# Mutations in an antibody Fv against a cupin domain protein

The target was the (S)-ureidoglycine aminohydrolase cupin domain-containing protein from Actinomycetota.

Target sequence: MAVHGVEIWVDGANSAGIWQVSPGPSYFRQDENEVIYVLSGRMTVTPDGGEPLDVGAGDIAVFPLGWAGSWVIHETLRKVYITFG

Starting Fv, with heavy (H:) and light (L:) chains each numbered sequentially: VH: QVQLVESGGGVVRPGRSLRLSCAASGFIFSLVSMNWVRQAPGKGLEWVAYISDDGSEKYYRDSVKGRFTISRDDSKNTLYLQMNSLRTEDTAVYYCARSTPIYSRHQLVPDIIDVWGLGTTVTVSS VL: DIVMTQSPLSLSVTPGEPASISCRSSQSLVNSNGYTVLDWYLQKPGHSPQLLIYLVSKRLSGVPDRFSGSGSGTEYTLKISRVEAEDVGVYYCMQGLQHPYTFGQGTKLEIK

This is the structural model for those sequences.
């Protein structure tokens, strides 16, 4: 998986930027709150203990602090993000 | 609900073998690394073995190397520990435990061991 | 192997009072990316271990804010600002820098 990103703004634990990732699976725990707006691409997110959700262009998604699960990127995903903590 | 449940413990004589199983549910098992950690009666925690998510990397504590084999069957969501040539010092409760990658500011940081099973007891005595 | 040494090994605390547990490593726990790989666990009586704090000072989500971790180099501290009855158990520090992962000997916390 290839990742490209620009951190547009950072203030302590808070940040905003643009991020892009090529197709593939990943599994992780969030160490911060994150809100995203998907500019392009498509993925399936599956939280621990929960059901898969499809997320694509035009969607807003929220990953609270401590969120754990998978992101399976089907088409190169480009997002605007805001993180805070 | 995220859950790890060990089984396969028992009482055996030195030199015998046991196979421990750990059933995983509530998460995508094939995407995470796994550990075995043990605790002898009245003693502290002792890491035993590790297997990566794709099974390509395995590590063991020196005292079990060559005798124990960690493995996984992702189609059954199950982690295994094959314990051969058991010794009395292997007597312990054995926990399976999940290693979870942390994502911080869009970077991976070192894994944490965040989910533990209930443990299964292995007693090796003559 | 990296040796992790805890002190005290036993601690008796009046409810509502603070507690402090120290952990010392035989070498630096800083990895090549600058992260210090030192975690704290609690094992309550009759239960499996549970993670409290990772990377020295980061609380796992759901862990009360009365728990805090600090330290650098080879010396680390876990503090509980006001001990409650539910905090009883054995506390372990662990290094995750390199295999074999190693734990301190444990610190038993009791209510006075």
């Amino acid at each position: 998986m290839a990742v490209h990103g620009v951190e547009i703004w950072v203030d302590g634990a808070n940040s905003a930027g643009i991020w892009q990732v090529s197709p593939g699976p990943s599994y992780f725990r969030q160490d911060e709150n994150e809100v995203i707006y998907v500019l392009s691409g498509r993925m399936t997110v599956t939280p621990d203990g929960g059901e898969p959700l499809d997320v694509g262009a035009g969607d807003i998604a929220v990953f609270p602090l401590g969120w754990a699960g998978s992101w399976v990127i089907h088409e190169t995903l480009r997002k605007v993000y805001i993180t805070f903590g | 609900q995220v859950q790890l449940v060990e089984s396969g413990g028992g009482v055996v004589r030195p030199g015998r073998s046991l196979r421990l199983s750990c059933a995983a549910s509530g998460f995508i098992f094939s995407l995470v690394s796994m550990n075995w950690v043990r605790q002898a009666p009245g003693k502290g925690l002792e890491w035993v073995a590790y297997i990566s998510d794709d099974g390509s990397e395995k590590y063991y504590r020196d005292s079990v190397k060559g005798r124990f084999t960690i493995s996984r069957d992702d189609s059954k969501n199950t982690l295994y520990l094959q314990m051969n040539s058991l010794r009395t010092e292997d007597t312990a409760v054995y926990y399976c435990a999940r290693s979870t990658p942390i994502y911080s500011r869009h970077q991976l940081v070192p894994d944490i061991i965040d989910v533990w099973g209930l443990g299964t007891t292995v007693t090796v005595s003559s | 192997d990296i040796v992790m040494t805890q002190s005290p090994l036993s601690l008796s605390v009046t409810p509502g009072e603070p507690a402090s547990i120290s952990c010392r490593s035989s070498q630096s726990l800083v990895n090549s990316n600058g992260y210090t790989v030192l975690d704290w666990y609690l094992q309550k009586p009759g239960h499996s271990p549970q993670l409290l704090i990772y990377l020295v000072s980061k609380r796992l989500s759901g862990v009360p804010d009365r728990f805090s971790g600090s330290g650098s180099g080879t010396e680390y501290t876990l503090k509980i600002s006001r001990v409650e009855a539910e905090d009883v158990g054995v506390y372990y520090c662990m290094q995750g820098l390199q295999h074999p992962y190693t734990f301190g000997q444990g610190t038993k916390l009791e209510i006075k």

All structures and binding outcomes here were computed, and none was measured in an experiment.

## H:His106 to Gln

H:His106, in CDR-H3, lay against target Trp19 and Tyr81 and hydrogen-bonded to target Glu34 and Lys79. For the Gln variant, predicted affinity rose relative to the starting design, and the mutation was kept.

Gln held the same partners, while H:Tyr103 gained a hydrogen bond to target Lys79 and H:Thr100 reached target Phe28 and Arg29. A flexible amide, both donor and acceptor, may have fitted the charged pair better.

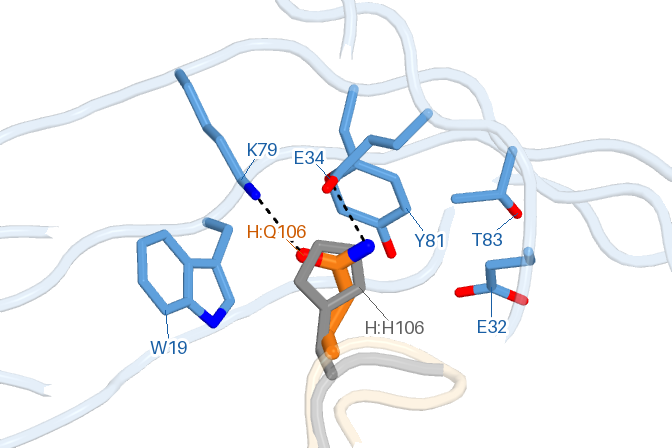
H:His106 (gray) to Gln (orange), with target residues in blue, including Trp19, Glu34, Lys79 and Tyr81. Only one of the repeated predictions is pictured each time, with dashes for its possible hydrogen bonds; the text counts only contacts that most of the models share.

## H:Ser104 to Asn and L:Tyr54 to His

Both original residues touched target Asp31, and L:Tyr54 hydrogen-bonded to it. As I read the prediction, this pair was a large loss for binding.

H:Asn104 formed its own bond to that aspartate, but L:His54 made no stable contact, and H:Tyr103 lost its bond to target Lys79. Histidine was possibly too short to replace tyrosine.

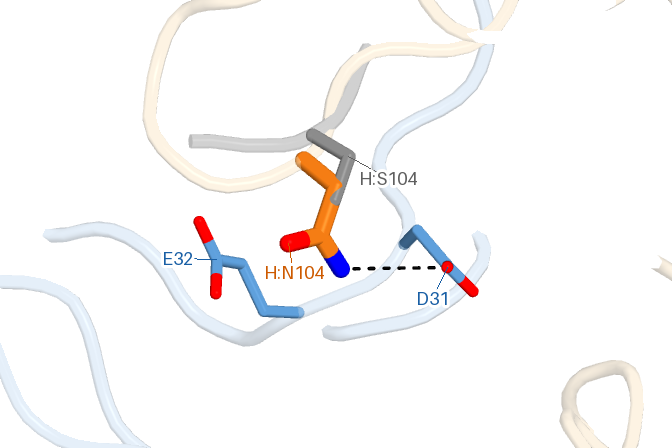
H:Ser104 to Asn, beside target Asp31 and Glu32.

## H:Val32 to Thr and H:Ile113 to Leu

H:Val32, in CDR-H1, rested on target Tyr27, while H:Ile113, in CDR-H3, had no lasting target contact. With both mutations in the binder, predicted affinity rose, and both were carried forward.

Neither position changed partners, but H:Ile28 now met target Thr46 and H:Asp114 packed against target Arg29. Either mutation might have subtly adjusted the loops.

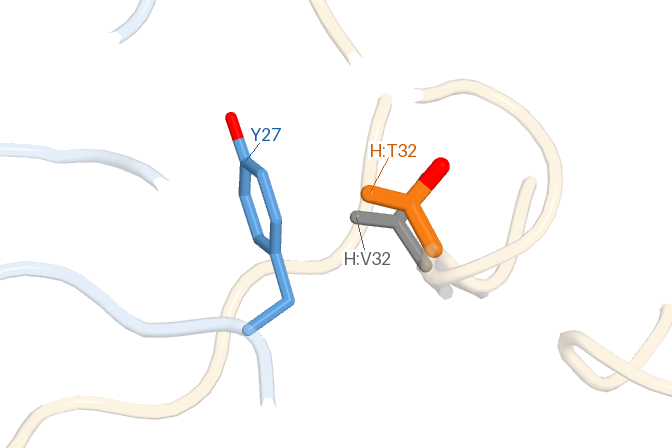
H:Val32 to Thr, beside target Tyr27.

## H:Ile102 to Ser and H:Tyr103 to Phe

In CDR-H3, H:Ile102 touched target Arg29 and Asp31. H:Tyr103 paired backbones with those residues, lay on target Phe28 and hydrogen-bonded to target Lys79. According to the prediction, this variant bound worse than the best design so far.

Phe kept the pairing and reached target Trp19, but lacked the hydroxyl for the lysine bond. Ser lost target Arg29. Either loss could have contributed.

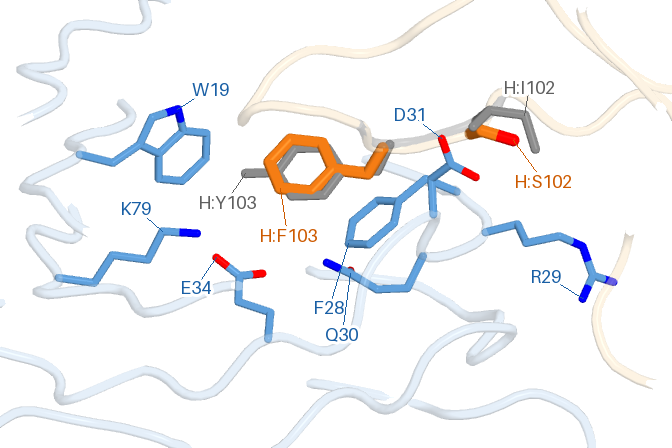
H:Ile102 to Ser and H:Tyr103 to Phe, near target Phe28, Arg29, Asp31 and Lys79.

## H:Tyr103 to Glu and L:Tyr54 to Arg

These tyrosines hydrogen-bonded to target Lys79 and Asp31, respectively. I'd call the pair a loser for predicted binding.

L:Arg54 formed a salt bridge with target Asp31, but L:Lys58 lost its own. H:Glu103 gave up the lysine bond and sat near target Glu34, where like charges probably repelled.

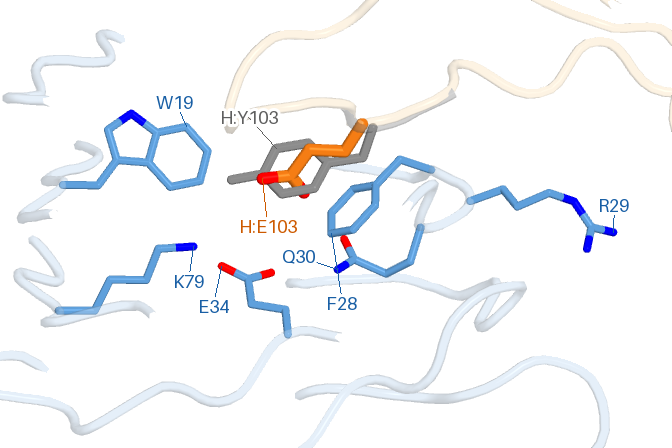
H:Tyr103 to Glu, near target Phe28, Glu34 and Lys79.

## H:Ile28 to Thr and H:Thr32 to Val

In CDR-H1, H:Ile28 touched target Thr46 and H:Thr32 touched target Tyr27. For this variant, computed affinity stayed about level with the best design so far, which was retained.

Both new residues lay on target Tyr27. Restoring valine at no evident cost hinted that H:Leu113 had mattered earlier, although H:Thr28 could have compensated.

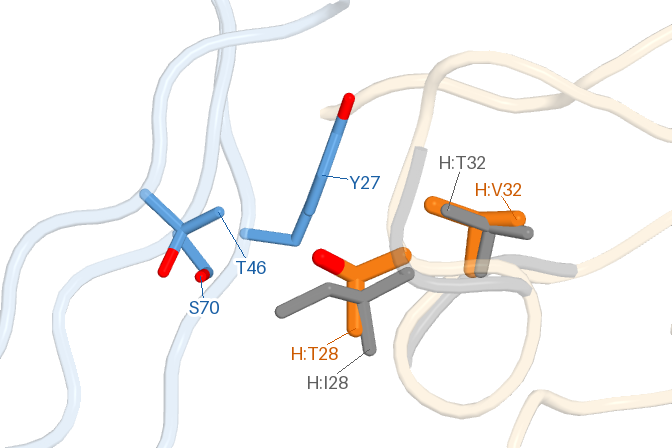
H:Ile28 to Thr and H:Thr32 to Val, with target Tyr27, Thr46 and Ser70.

## H:Arg98 to Asn and H:Asp114 to Tyr

At the base of CDR-H3, H:Arg98 hydrogen-bonded to target Tyr27 and formed a salt bridge with target Asp48, while H:Asp114 bridged to target Arg29. To my eye, the prediction showed a heavy loss for binding.

Asn had no steady partner, and Tyr merely leaned on target Arg29. Removing both salt bridges was the likely cause, though their shares could not be separated.

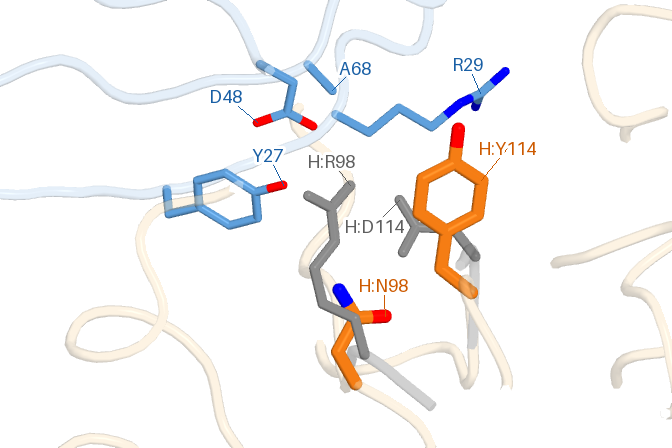
H:Arg98 to Asn and H:Asp114 to Tyr, with target Tyr27, Arg29 and Asp48.

## H:Gly26 to His and H:Pro101 to Ile

H:Gly26, in CDR-H1, and H:Pro101, in CDR-H3, made backbone hydrogen bonds to target Gly49 and Arg29, respectively. When these mutations went into the binder, modelled affinity fell sharply.

Both bonds survived, so the contacts did not explain the drop. Glycine and proline have unusual backbone preferences, and replacing either may have strained a loop.

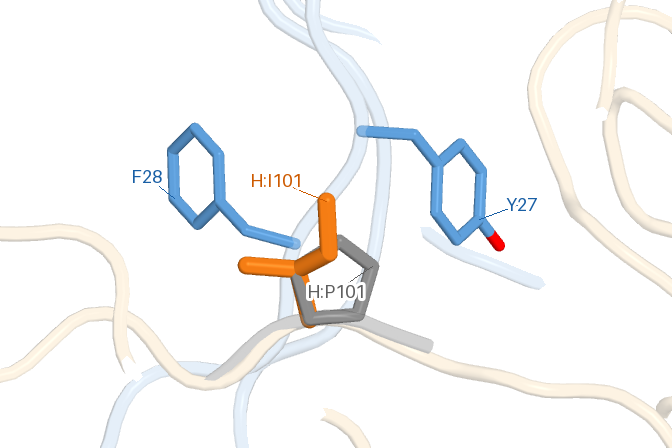
H:Pro101 to Ile, beside target Tyr27 and Phe28.

## H:Ser33 to Asp

H:Ser33, in CDR-H1, made no persistent target contact. The Asp variant was predicted to bind about as well as the best design so far, and it was not kept.

Asp also found no partner, so its charge probably lay too far away to matter.

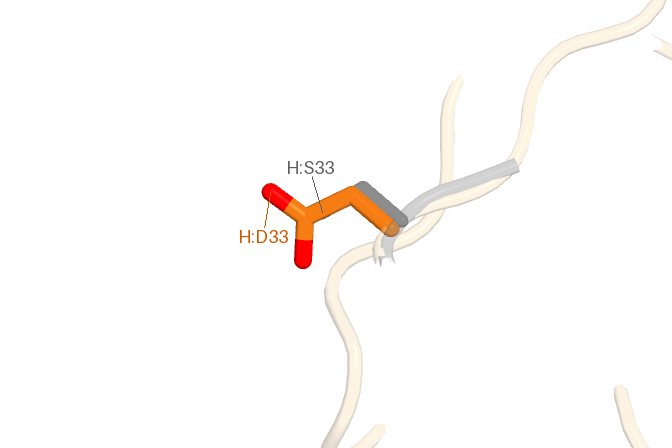
H:Ser33 to Asp, with no target residue near enough to draw.

## H:Ile28 to Thr and H:Gln106 to Gly

H:Ile28 touched target Thr46, and H:Gln106 engaged target Trp19, Tyr81, Glu34 and Lys79. I'd rate this pair a loser for predicted binding, by a wide margin.

Thr shifted to target Tyr27, while Gly only grazed target Trp19. Since H:Thr28 had been tolerated in another pairing, losing the glutamine side chain was the likelier cause.

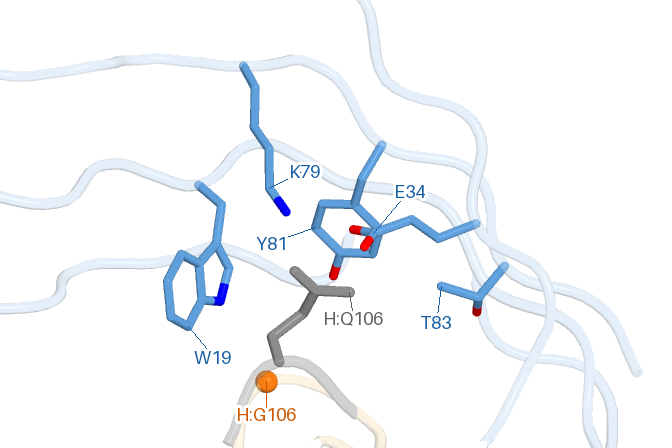
H:Gln106 to Gly, among target Trp19, Glu34, Lys79 and Tyr81.

## H:Ile102 to Glu and L:Ser61 to Asp

H:Ile102 lay against target Arg29 and Asp31, while L:Ser61, in CDR-L2, brushed target Leu65 and Gly66. For this variant, predicted affinity fell far below the best design so far.

The complex could not be placed reliably, leaving the new contacts unknown. Repulsion between added negative charge and target Asp31 was one possibility.

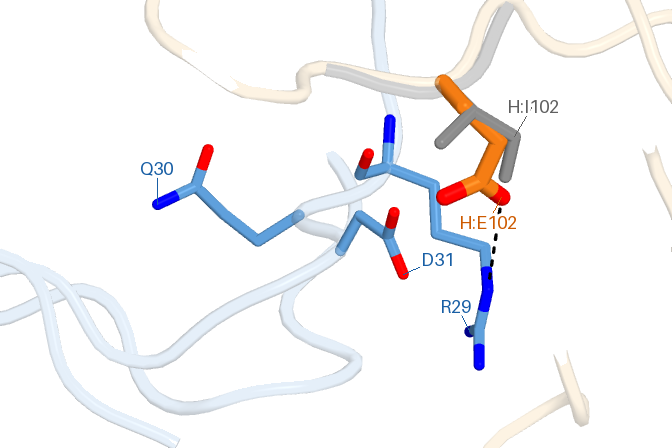
H:Ile102 to Glu, with target Arg29, Gln30 and Asp31.

## H:Ile102 to Tyr and H:Tyr103 to Trp

Both original residues met target Arg29 and Asp31, H:Tyr103 through its backbone. As I saw it, enlarging both was a major loss for predicted binding.

Tyr spread over target Tyr27, Phe28 and Arg29. Trp bonded to target Ser26, and its backbone now paired with target Tyr27 and Arg29, a slip of two residues. Several CDR-H1 contacts vanished, suggesting that the added bulk had displaced the binder.

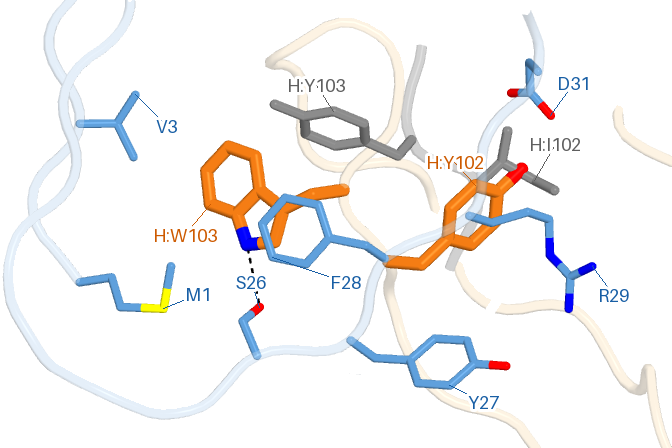
H:Ile102 to Tyr and H:Tyr103 to Trp, near target Ser26, Tyr27, Phe28 and Arg29.

## H:Ile28 to Ala and H:Thr100 to Phe

H:Ile28 touched target Thr46, and H:Thr100, in CDR-H3, touched target Tyr27, Phe28 and Arg29. Once both mutations were in, computed affinity dropped steeply.

Ala moved to target Tyr27, and Phe added target Ala68 to its partners, while H:Arg98 stopped packing against target Tyr27. The new ring may have crowded this spot, though the alanine could also have contributed.

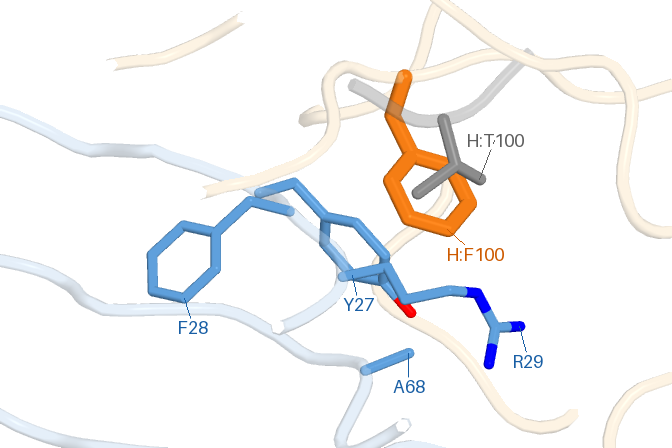
H:Thr100 to Phe, with target Tyr27, Phe28, Arg29 and Ala68.

## H:Leu31 to Phe and L:Leu60 to Tyr

H:Leu31, in CDR-H1, sat on target Pro25 and Tyr27, and L:Leu60, in CDR-L2, on target Arg29. By the prediction, this variant bound far worse than the best design so far.

Both rings kept those partners, and Phe added target Ser70 and Val72. Target Arg29 gained a bond from L:Ser61 but lost packing with H:Asp114. These contacts did not readily explain the loss, although crowding was plausible.

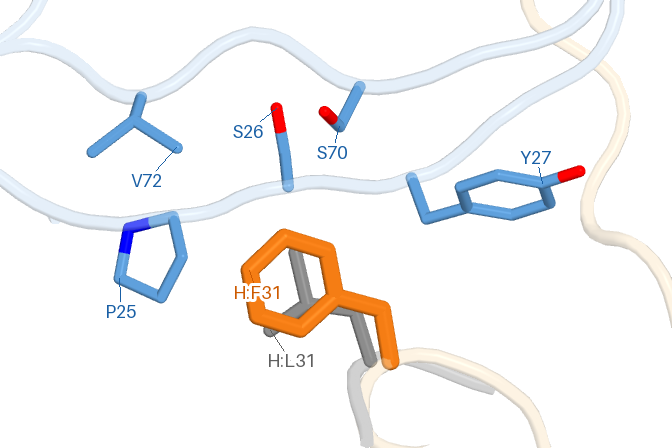
H:Leu31 to Phe, near target Pro25, Tyr27, Ser70 and Val72.

## H:Thr100 to Val and H:Tyr103 to Asn

H:Thr100 touched target Tyr27, Phe28 and Arg29, while the H:Tyr103 side chain met target Phe28 and Lys79. I'd call this pair a winner for predicted binding, and both mutations were kept.

Val touched only target Tyr27, and H:Pro101 settled against target Tyr27 and Phe28. Asn preserved the backbone pairing and traded the lysine bond for one to target Gln30. The loop perhaps fitted the strand more closely, but neither mutation was tested alone.

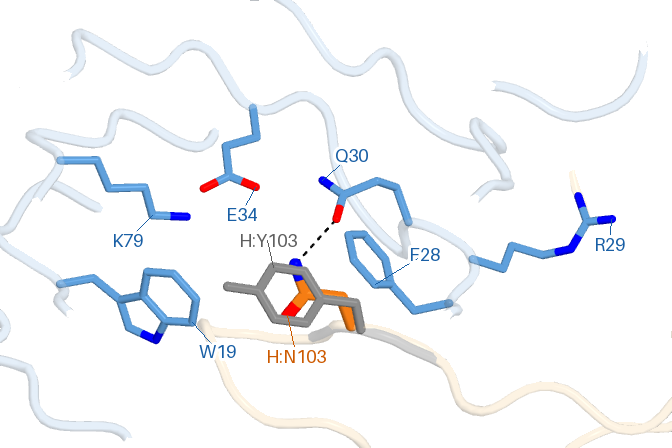
H:Tyr103 to Asn, with target Phe28, Arg29, Gln30 and Lys79.

## H:Arg98 to Lys and H:Pro101 to Val

H:Arg98 bonded to target Tyr27 and Asp48 but sat near the like charge of target Arg29. H:Pro101 rested on target Tyr27 and Phe28. For this variant, predicted affinity held roughly level, and the best design so far stood.

Lys had no stable contact, and H:Gly26 lost its bond to target Gly49. Val kept target Phe28 and the backbone pairing. Less repulsion, or a new bond from the H:Ile28 backbone to target Tyr27, may have offset the losses.

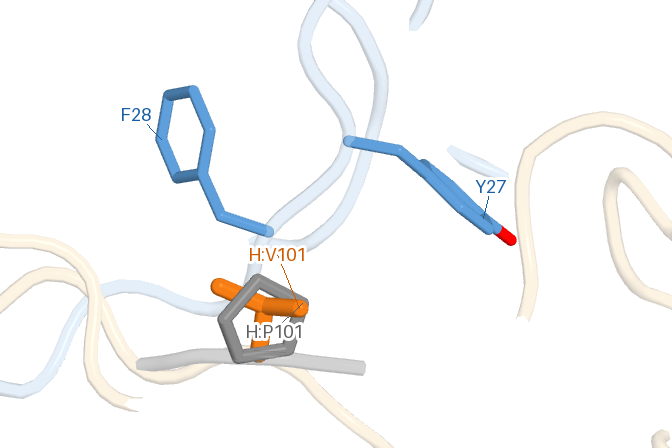
H:Pro101 to Val, beside target Tyr27 and Phe28.

## H:Ile28 to Met and H:Leu108 to Val

H:Ile28 touched target Thr46, and H:Leu108, in CDR-H3, touched target Phe28. On my reading, the pair was a loss for predicted binding.

Met moved to target Tyr27, and Val fell out of steady contact. A similar move had been tolerated with H:Thr28, so the shorter valine was the likelier, though unproven, cause.

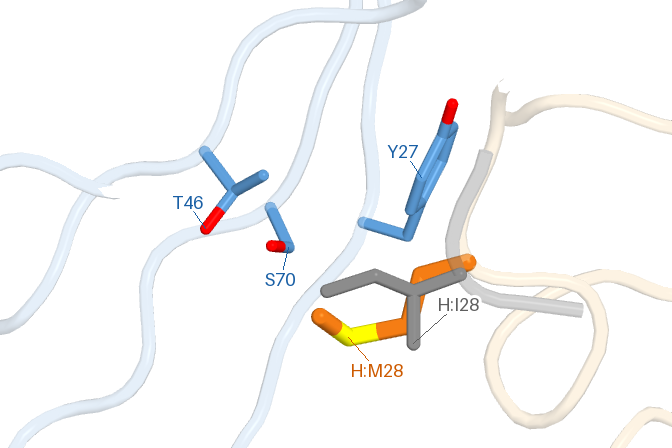
H:Ile28 to Met, near target Tyr27, Thr46 and Ser70.

## The final design

The best design overall combined H:Val32 to Thr, H:Thr100 to Val, H:Tyr103 to Asn, H:His106 to Gln and H:Ile113 to Leu. It was predicted to bind far better than the starting design, through a confidently modelled interface.

Final sequence: VH: QVQLVESGGGVVRPGRSLRLSCAASGFIFSLTSMNWVRQAPGKGLEWVAYISDDGSEKYYRDSVKGRFTISRDDSKNTLYLQMNSLRTEDTAVYYCARSVPINSRQQLVPDILDVWGLGTTVTVSS VL: DIVMTQSPLSLSVTPGEPASISCRSSQSLVNSNGYTVLDWYLQKPGHSPQLLIYLVSKRLSGVPDRFSGSGSGTEYTLKISRVEAEDVGVYYCMQGLQHPYTFGQGTKLEIK

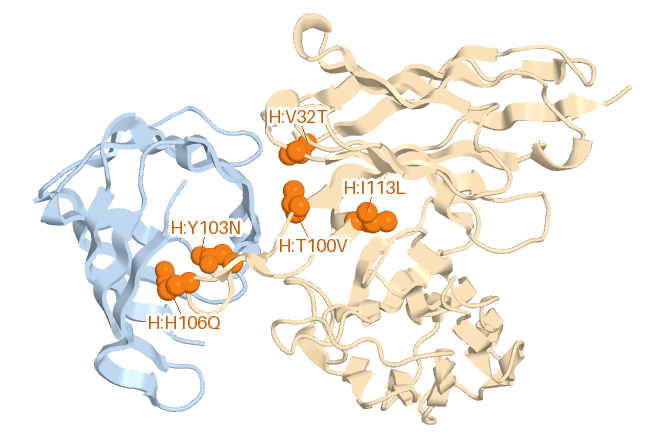
The final complex, with the target pale blue, the binder pale orange and side chains that differ from the start as orange spheres.

## What this target wanted from a binder

The predictions favored a CDR-H3 running along the target strand, with the backbone of H:Pro101 bonded to target Arg29 and that of H:Asn103 to target Arg29 and Asp31. Neutral amides suited the nearby polar groups. H:Asn103 reached target Gln30, and H:Gln106, the only gain isolated by a single mutation, linked target Glu34 and Lys79 beside Trp19 and Tyr81.

Around target Tyr27 and Phe28, they favored modest, mostly nonpolar side chains: H:Leu31, H:Thr32, H:Val100, H:Pro101 and H:Leu108. Target charges were met by complementary partners, with H:Asp114 facing Arg29, and L:Lys58 and the hydrogen-bond donors L:Tyr54 and H:Ser104 facing Asp31. The bridge from H:Arg98 to target Asp48 appeared more dispensable.

The predictions disfavored new aromatic bulk along the strand, acidic residues near target Asp31 or Glu34, and shortened side chains at H:Ile102, H:Gln106 or H:Leu108. All these warnings came from paired mutations, so they applied more firmly to the pairs than to any single residue.